# Fitting a helical minibinder to a CGGC domain

This site on a CGGC domain protein from Eubacteriales poses a problem of mixed chemistry: exposed aromatic rings lie beside strand backbone and charges of both signs. A binder has to cover the greasy surface without burying polar groups that have no partner. All structures and binding outcomes here are computed predictions, not measurements.

Target sequence: MEKEIKKIAILHCKKSGRVCTGAACFRAFYDRKKSFEQYEGQPVELSAYFDCNGCEADKLNDPGFTEKLERMKEEHVDRIHIGKCCLARCEQLNQMKEAMDRVGLSYVEGTH

Starting 84-residue minibinder: SDDEFTDADEALARRVADAIVEEFNRAARDSDFDSDSDDRQTVYMQIFMQVVQRQMRENFGGKSVEWQDKLGRRVLDLFLERIS

Predicted complex (target, then binder):
Amino acid sequence: MEKEIKKIAILHCKKSGRVCTGAACFRAFYDRKKSFEQYEGQPVELSAYFDCNGCEADKLNDPGFTEKLERMKEEHVDRIHIGKCCLARCEQLNQMKEAMDRVGLSYVEGTH
Amino acid sequence: SDDEFTDADEALARRVADAIVEEFNRAARDSDFDSDSDDRQTVYMQIFMQVVQRQMRENFGGKSVEWQDKLGRRVLDLFLERIS
């Protein structure tokens, strides 16, 4: 059963330096590169760009992170792209994926 | 791709980039976000995204996806120039 993707969001690492602030992610989105190749020619809205709230809280027990995910579900975000900065550096990547699963949000790994 | 990116489109991209900077400056006066941290760039990108998506919905829904991507990309590059 194929779902049409209309809205997406990008999750990025809060600890990211200047180069991880979204520039490469947004360029990849507009150029339909890497993980965004699946949307070539499709009218997809990039509707949220949000961080993980930092590493201090367990992502499965982080009310603020959970609220962000719940708000995106309510706004009909179809898929979250987990940023390259998270894939490279985040020790809680699996916990964040589980949090998305609990809310019922689809995700894919990668941006650029 | 159906549409070419014209000189008028370039002028539009510059106006949109200006609007993004103005919106961020207004938000910084009126809010508690930390303008001197890495969060500043995240807030810039959120405002960028919101402004660009609003422009696409309100004014340019009749343009091809390729044209909208070109405009968004040009606005992004101009915006990044202004915050560098």

The binder meets the target with helices 2 and 3. Each design modifies the best binder so far, called the baseline, and is compared with it. Residues belong to the binder unless marked as the target's.

## 1. Q41N and F60R

Gln41 in helix 2 rests against target Thr21, while loop residue Phe60 has no steady contact. Predicted affinity is essentially unchanged, so the baseline stays. Asn41 keeps that packing and hydrogen-bonds to the backbone of target Gly17 and Cys20, and Arg60 grazes target Ile5. The new bonds may only repay the cost of displacing water.

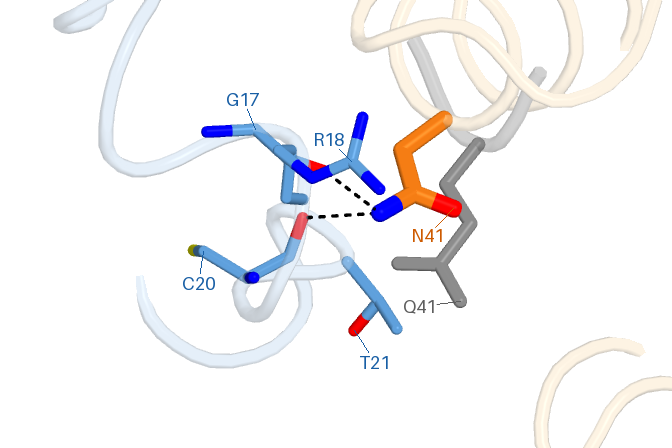
Q41N near target Gly17, Cys20 and Thr21, with the old side chain gray, the new one orange and target residues blue. Throughout, dashed lines are the polar contacts of just the one model drawn; the text counts only contacts that most of the models share.

## 2. F48L, V65N, D69L and L76M

Phe48 in helix 2 covers target Phe26 and Tyr30. In helix 3, Val65 meets target Gly41 to Pro43, Asp69 contacts target Tyr30 and Arg32, and Leu76 touches target Phe26 and Arg27. Predicted affinity falls sharply, leaving no reliable pose. Disrupted hydrophobic packing is plausible, but no single substitution can be blamed.

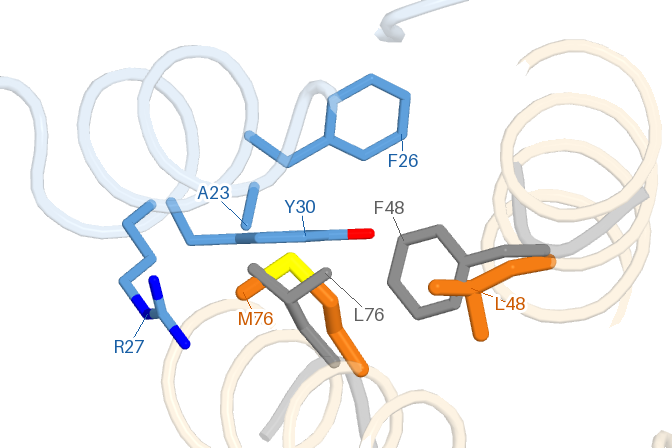
L76M and F48L beside target Phe26, Arg27 and Tyr30.

## 3. Q41L and V52A

Along helix 2, Gln41 touches target Thr21 and Val52 skims target Tyr30. The pair is predicted to destabilize the complex. Both contacts persist, and Met49 even gains target Tyr49, so the contacts do not explain the loss.

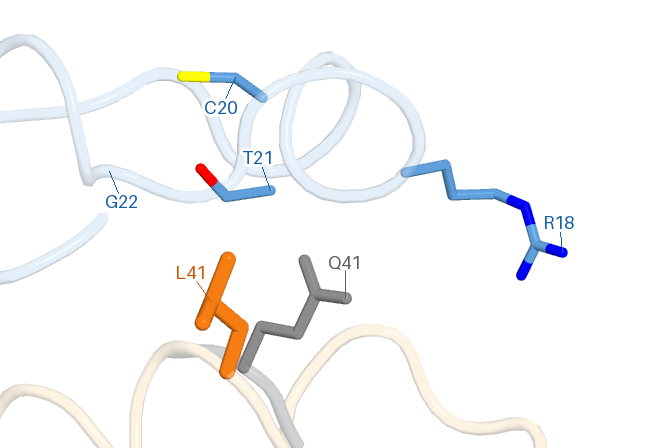
Q41L beside target Cys20, Thr21 and Gly22.

## 4. D39N and Q53G

In helix 2, Asp39 forms a salt bridge with target Lys14 but lies near the like-charged target Asp51. Gln53 leans on target Glu45 and Leu46. Predicted affinity holds level, and neither substitution is kept. Both positions disengage, while Gln41 bonds to the backbone of target Cys20 and Met49 reaches target Tyr49. Those gains and the relieved repulsion may offset the losses.

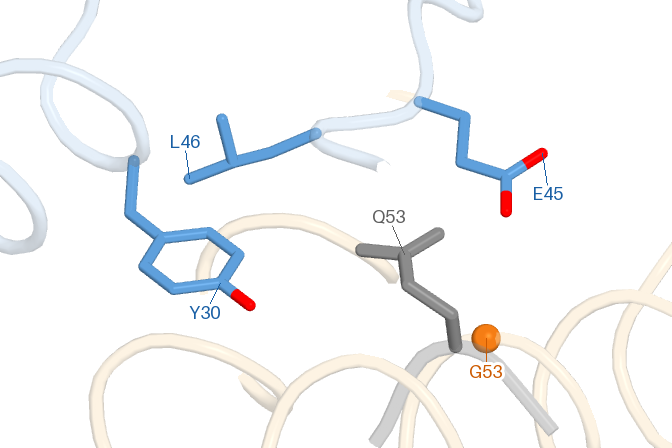
Q53G near target Glu45 and Leu46.

## 5. M45R and R73E

Met45 in helix 2 lies against target Phe26 and Tyr49. Arg73 in helix 3 runs along target Arg27 and Tyr30 and pairs with target Asp31. This design is far inferior by the score, and its placement is uncertain. Arg45 would probably bury a charge among aromatics, and Glu73 could repel target Asp31 despite complementing target Arg27.

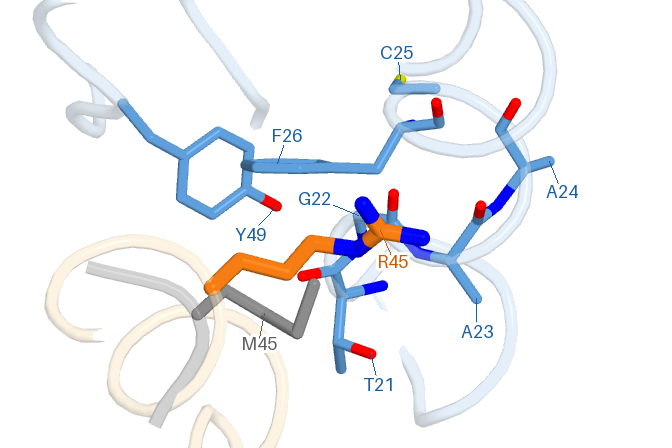
M45R, overlaid on the baseline pose, near target Phe26 and Tyr49.

## 6. Q53T and L76K

Gln53 contacts target Glu45 and Leu46, and Leu76 sits on target Phe26 and Arg27. A large fall in predicted affinity follows, with no dependable pose. Since position 53 tolerates glycine in design 4, suspicion rests on Lys76, which would put positive charge on a greasy surface beside an arginine.

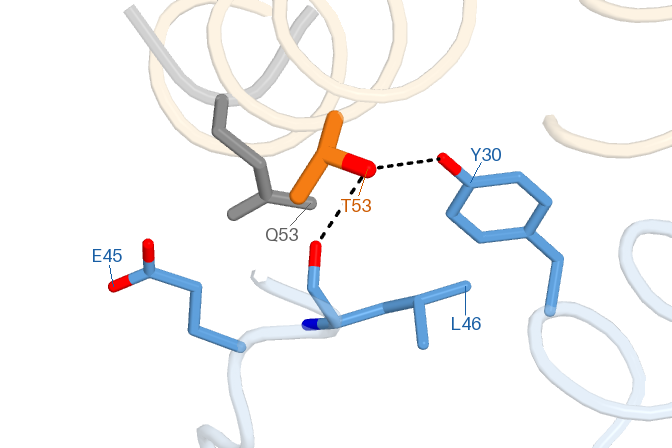
Q53T near target Glu45 and Leu46.

## 7. D39N and V65L

Asp39 pairs with target Lys14, and Val65 fits against the target loop from Gly41 to Pro43. Predicted affinity falls. Asn39 loses the salt bridge, while Leu65 touches the same loop residues. D39N also appears in the neutral design 4, so the larger leucine may fit poorly, though its effect is not isolated.

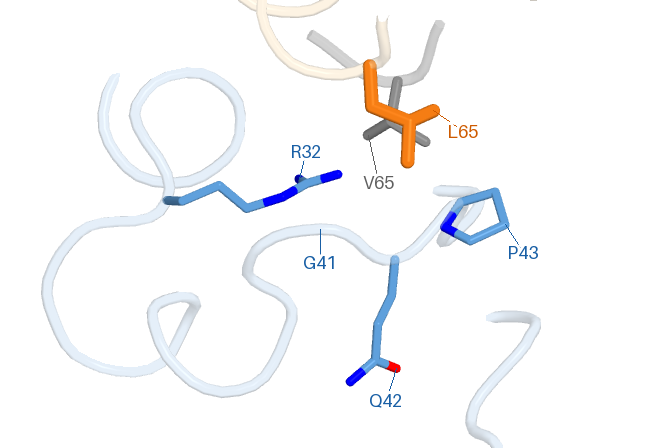
V65L against target Gly41, Gln42 and Pro43.

## 8. D38L, F48I, M49F and R73Q

In helix 2, Asp38 has no steady partner, Phe48 covers target Phe26 and Tyr30, and Met49 spans target Phe26 and Leu46 to Ala48. Arg73 bridges to target Asp31. The combination is predicted to destabilize the complex severely. No trustworthy pose emerges, perhaps because stiffer, differently shaped side chains disturb the central packing just as the salt bridge is removed.

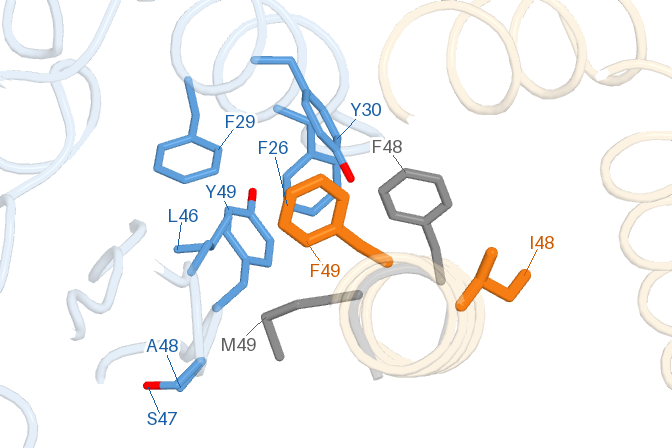
M49F and F48I near target Phe26, Tyr30 and Leu46.

## 9. D38Q, M45K, F48W and Q53I

All are in helix 2: Asp38 is unengaged, Met45 and Phe48 share target Phe26, and Gln53 meets target Glu45 and Leu46. Predicted affinity drops steeply, and the binder cannot be placed with confidence. Burying lysine and crowding in tryptophan are both possible causes.

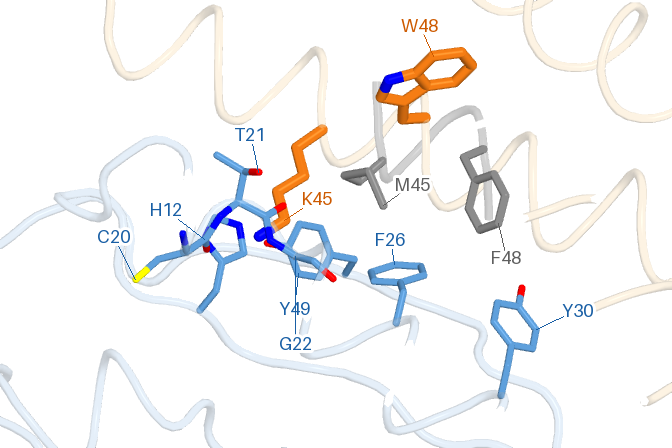
M45K and F48W, overlaid on the baseline pose, near target Phe26, Tyr30 and Tyr49.

## 10. D39E, Q41H, F48M and R73V

Asp39 and Arg73 form salt bridges with target Lys14 and Asp31, respectively. Gln41 touches target Thr21, and Phe48 covers target Phe26 and Tyr30. By the score, the result is greatly inferior. The new contacts are uncertain, but replacing both the ring and the long arginine may leave target Tyr30 poorly covered.

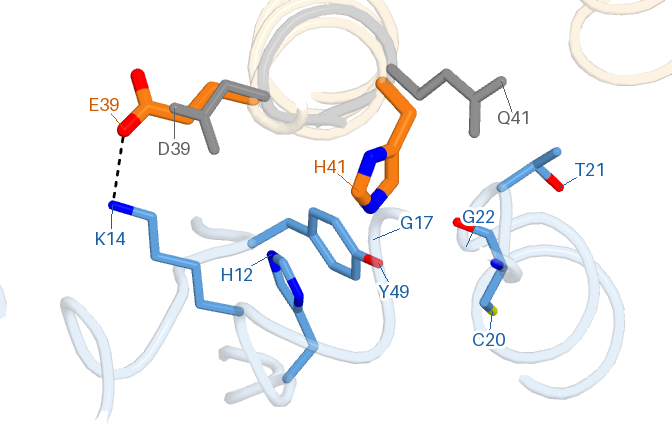
Q41H and D39E near target His12, Lys14 and Thr21.

## 11. I20A and D69N

Ile20 in helix 1 has no steady target contact, while Asp69 rests on target Tyr30 and pairs with target Arg32. Predicted affinity rises, and this becomes the baseline. Asn69 keeps the tyrosine contact without the salt bridge, and Ala20 stays off the interface. A neutral amide may be cheaper to bury beside the ring, or Ala20 may act through the fold.

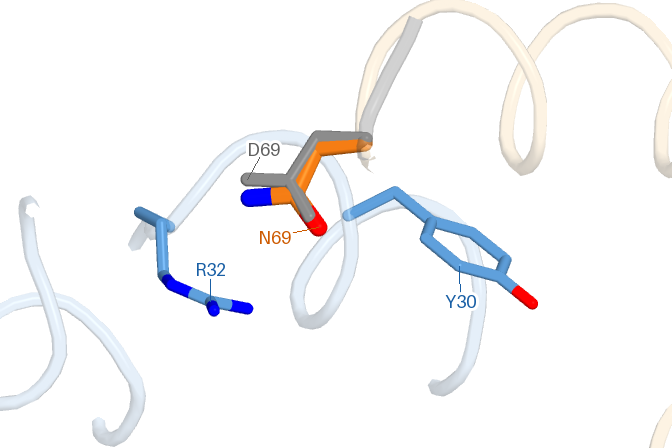
D69N beside target Tyr30 and Arg32.

## 12. M49L and N69R

Met49 spans target Phe26 and Leu46 to Ala48, and Asn69 touches target Tyr30. The design is inferior to the baseline by the score. Leu49 loses target Ser47. Arg69 bonds to the backbone of target Tyr30 and Asp31 and pairs with target Glu40, but approaches target Arg32, while Glu66 nears target Glu40. Like-charge repulsion and poorer packing may outweigh the added bonds.

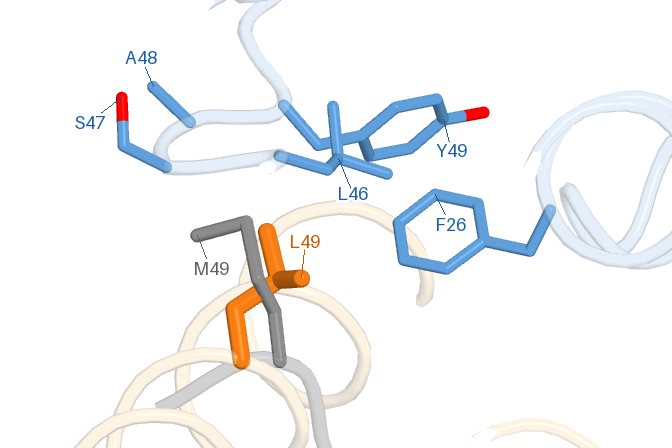
M49L near target Phe26, Leu46, Ser47 and Ala48.

## 13. D2P and L80M

Asp2, in the N-terminal loop, has no target partner, and Leu80 in helix 3 touches target Ala23. These substitutions are predicted to stabilize the complex, and both carry forward. Met80 meets the same alanine and Pro2 remains unengaged, so the contacts offer no clear explanation. Flexible methionine might simply settle in better.

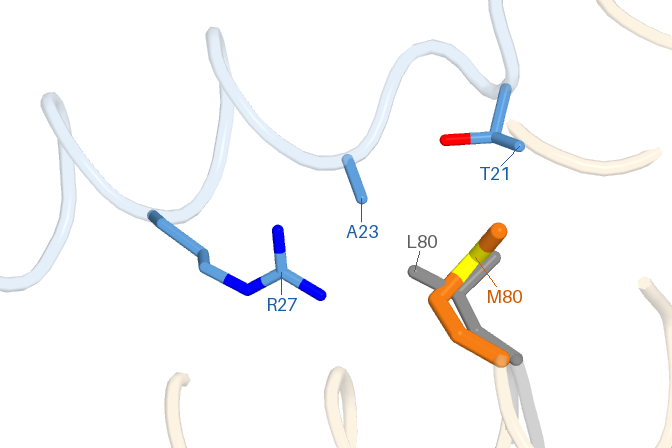
L80M beside target Ala23.

## 14. Q41N and Q53R

In this baseline, Gln41 touches target Thr21 and hydrogen-bonds to target Tyr49, while Gln53 rests on target Glu45. Predicted affinity hardly moves, and the baseline stands. Asn41 again bonds to target Gly17 and Cys20, and Arg53 pairs with target Glu45 and bonds to the backbone of target Ser47. Losing the tyrosine bond and Met45's contact with target Gly22 may cancel the gains.

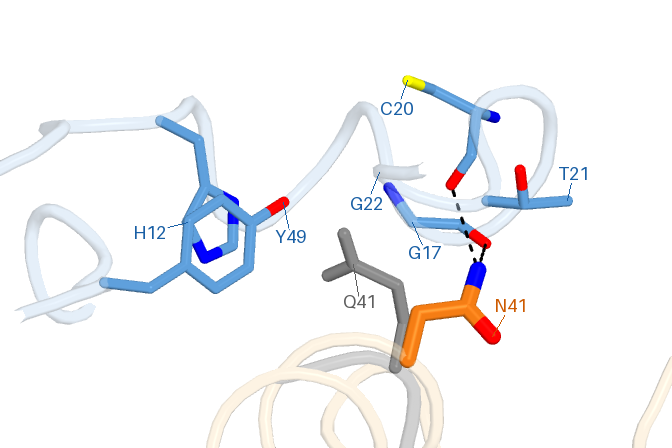
Q41N near target Gly17, Cys20 and Tyr49.

## 15. S1G, R29A, Q53R and F60R

Gln53 touches target Glu45. Loop residues Ser1 and Phe60, and Arg29 in helix 1, lack steady contacts. Predicted affinity rises, and all four substitutions enter the baseline. Only Arg53 engages the target, adding a salt bridge to target Glu45 and a bond to the backbone of target Ser47. Those interactions also occur in the neutral design 14, so the other substitutions may contribute.

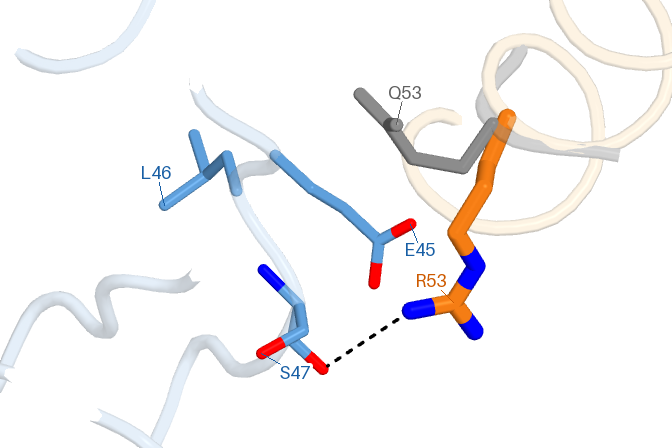
Q53R beside target Glu45, Leu46 and Ser47.

## 16. F48W, M49V, R53Y and R73H

Phe48 and Met49 share target Phe26, while Arg53 and Arg73 pair with target Glu45 and Asp31, respectively. The set is predicted to destabilize the complex greatly, and no credible pose remains. Removing both arginines while reshaping the hydrophobic center probably costs too much complementarity.

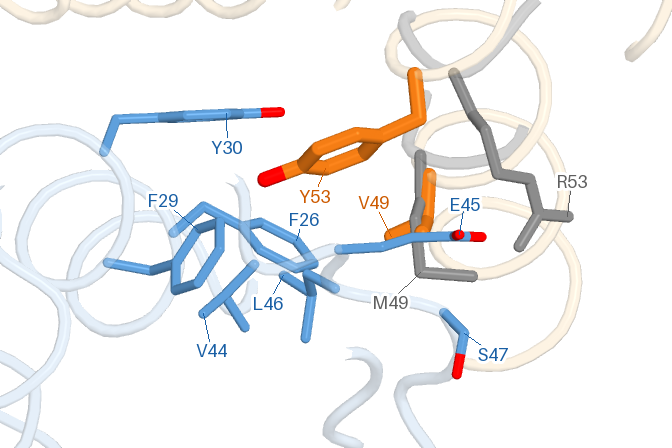
M49V and R53Y near target Phe26, Glu45 and Leu46.

## 17. A19L and S84Q

Neither Ala19 in helix 1 nor the C-terminal Ser84 steadily touches the target. The design roughly ties the baseline by the score and is not kept. Gln84 reaches target Thr21, but a contact from a mobile chain end may be worth little.

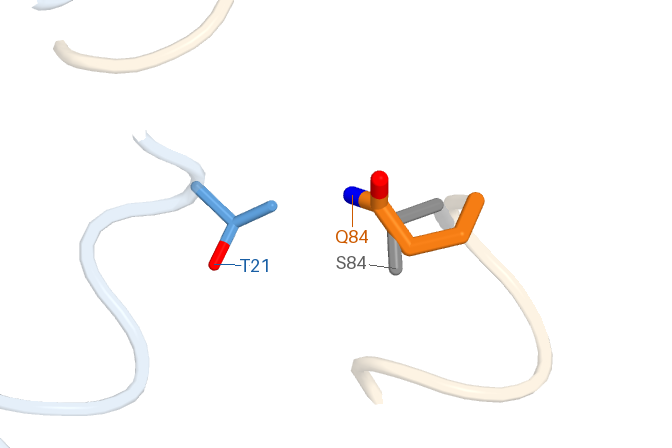
S84Q beside target Thr21.

## 18. D32L and D38E

Loop residue Asp32 is unengaged, while Asp38 now rests against target Lys14. There is no appreciable change in predicted affinity, so the baseline remains. Leu32 finds no partner, Glu38 adds target Arg18, and Met80 adds target Thr21. These peripheral contacts may be too exposed to matter.

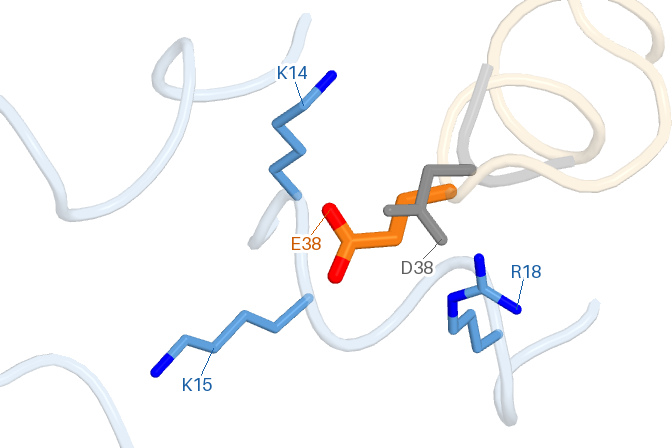
D38E near target Lys14 and Arg18.

## 19. Q41L and G72L

Gln41 now only brushes target Gly17 and Tyr49, and Gly72 in helix 3 grazes target Tyr30. Predicted affinity falls. Leu72 presses on target Tyr30, the binder shifts, and Met56 and Val65 reach target Glu45. Asp39 loses its salt bridge to target Lys14, and Thr42 its hydrogen bond to target His12. Added bulk may lever the binder away, although Q41L also occurs in the inferior design 3.

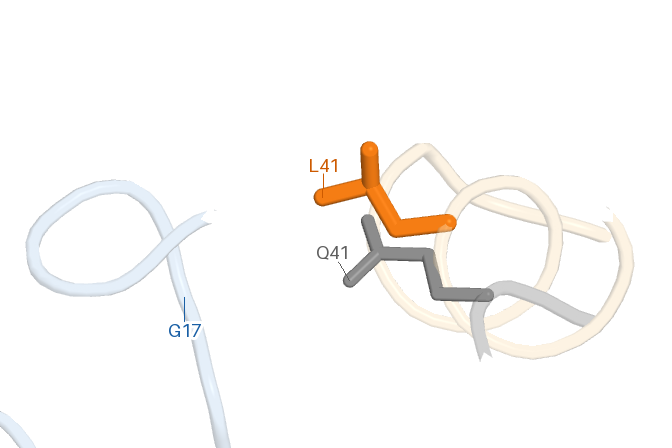
Q41L near target Gly17.

## What this target wants from a binder

Design 15 is the overall best, with predicted affinity far above the start and a confidently modelled interface. It carries S1G, D2P, I20A, R29A, Q53R, F60R, D69N and L80M.

Final sequence: GPDEFTDADEALARRVADAAVEEFNRAAADSDFDSDSDDRQTVYMQIFMQVVRRQMRENRGGKSVEWQNKLGRRVLDLFMERIS

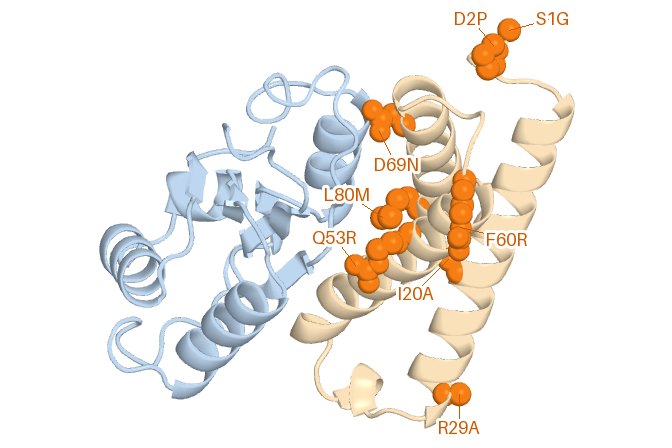
The final complex, with the target pale blue, the binder pale orange and side chains that differ from the start as orange spheres.

The predictions favor a hydrophobic center of Met45, Phe48, Met49 and Leu76 around target Phe26, extending to target Tyr30 and Tyr49. Every design that alters this group loses predicted affinity, though always with other substitutions present.

Around that center, they favor Arg73 facing target Asp31, Arg53 facing target Glu45, neutral Asn69 on target Tyr30, compact Val65 against the target loop, and Met80 on target Ala23. The choices at 53, 69 and 80 each arrive with changes away from the interface, so their individual value is uncertain. The modelled complex also retains polar anchors in helix 2: Asp39 to target Lys14, Thr42 to target His12, and Gln46 to the backbone of target Tyr49.

The predictions argue against charge at 45 or 76 and against reshaping 48 or 49. More tentatively, they disfavor leucine at 41, 65 or 72. Extra contacts at the rim often leave predicted affinity unchanged, so preserving the fit around the target's aromatic patch comes first.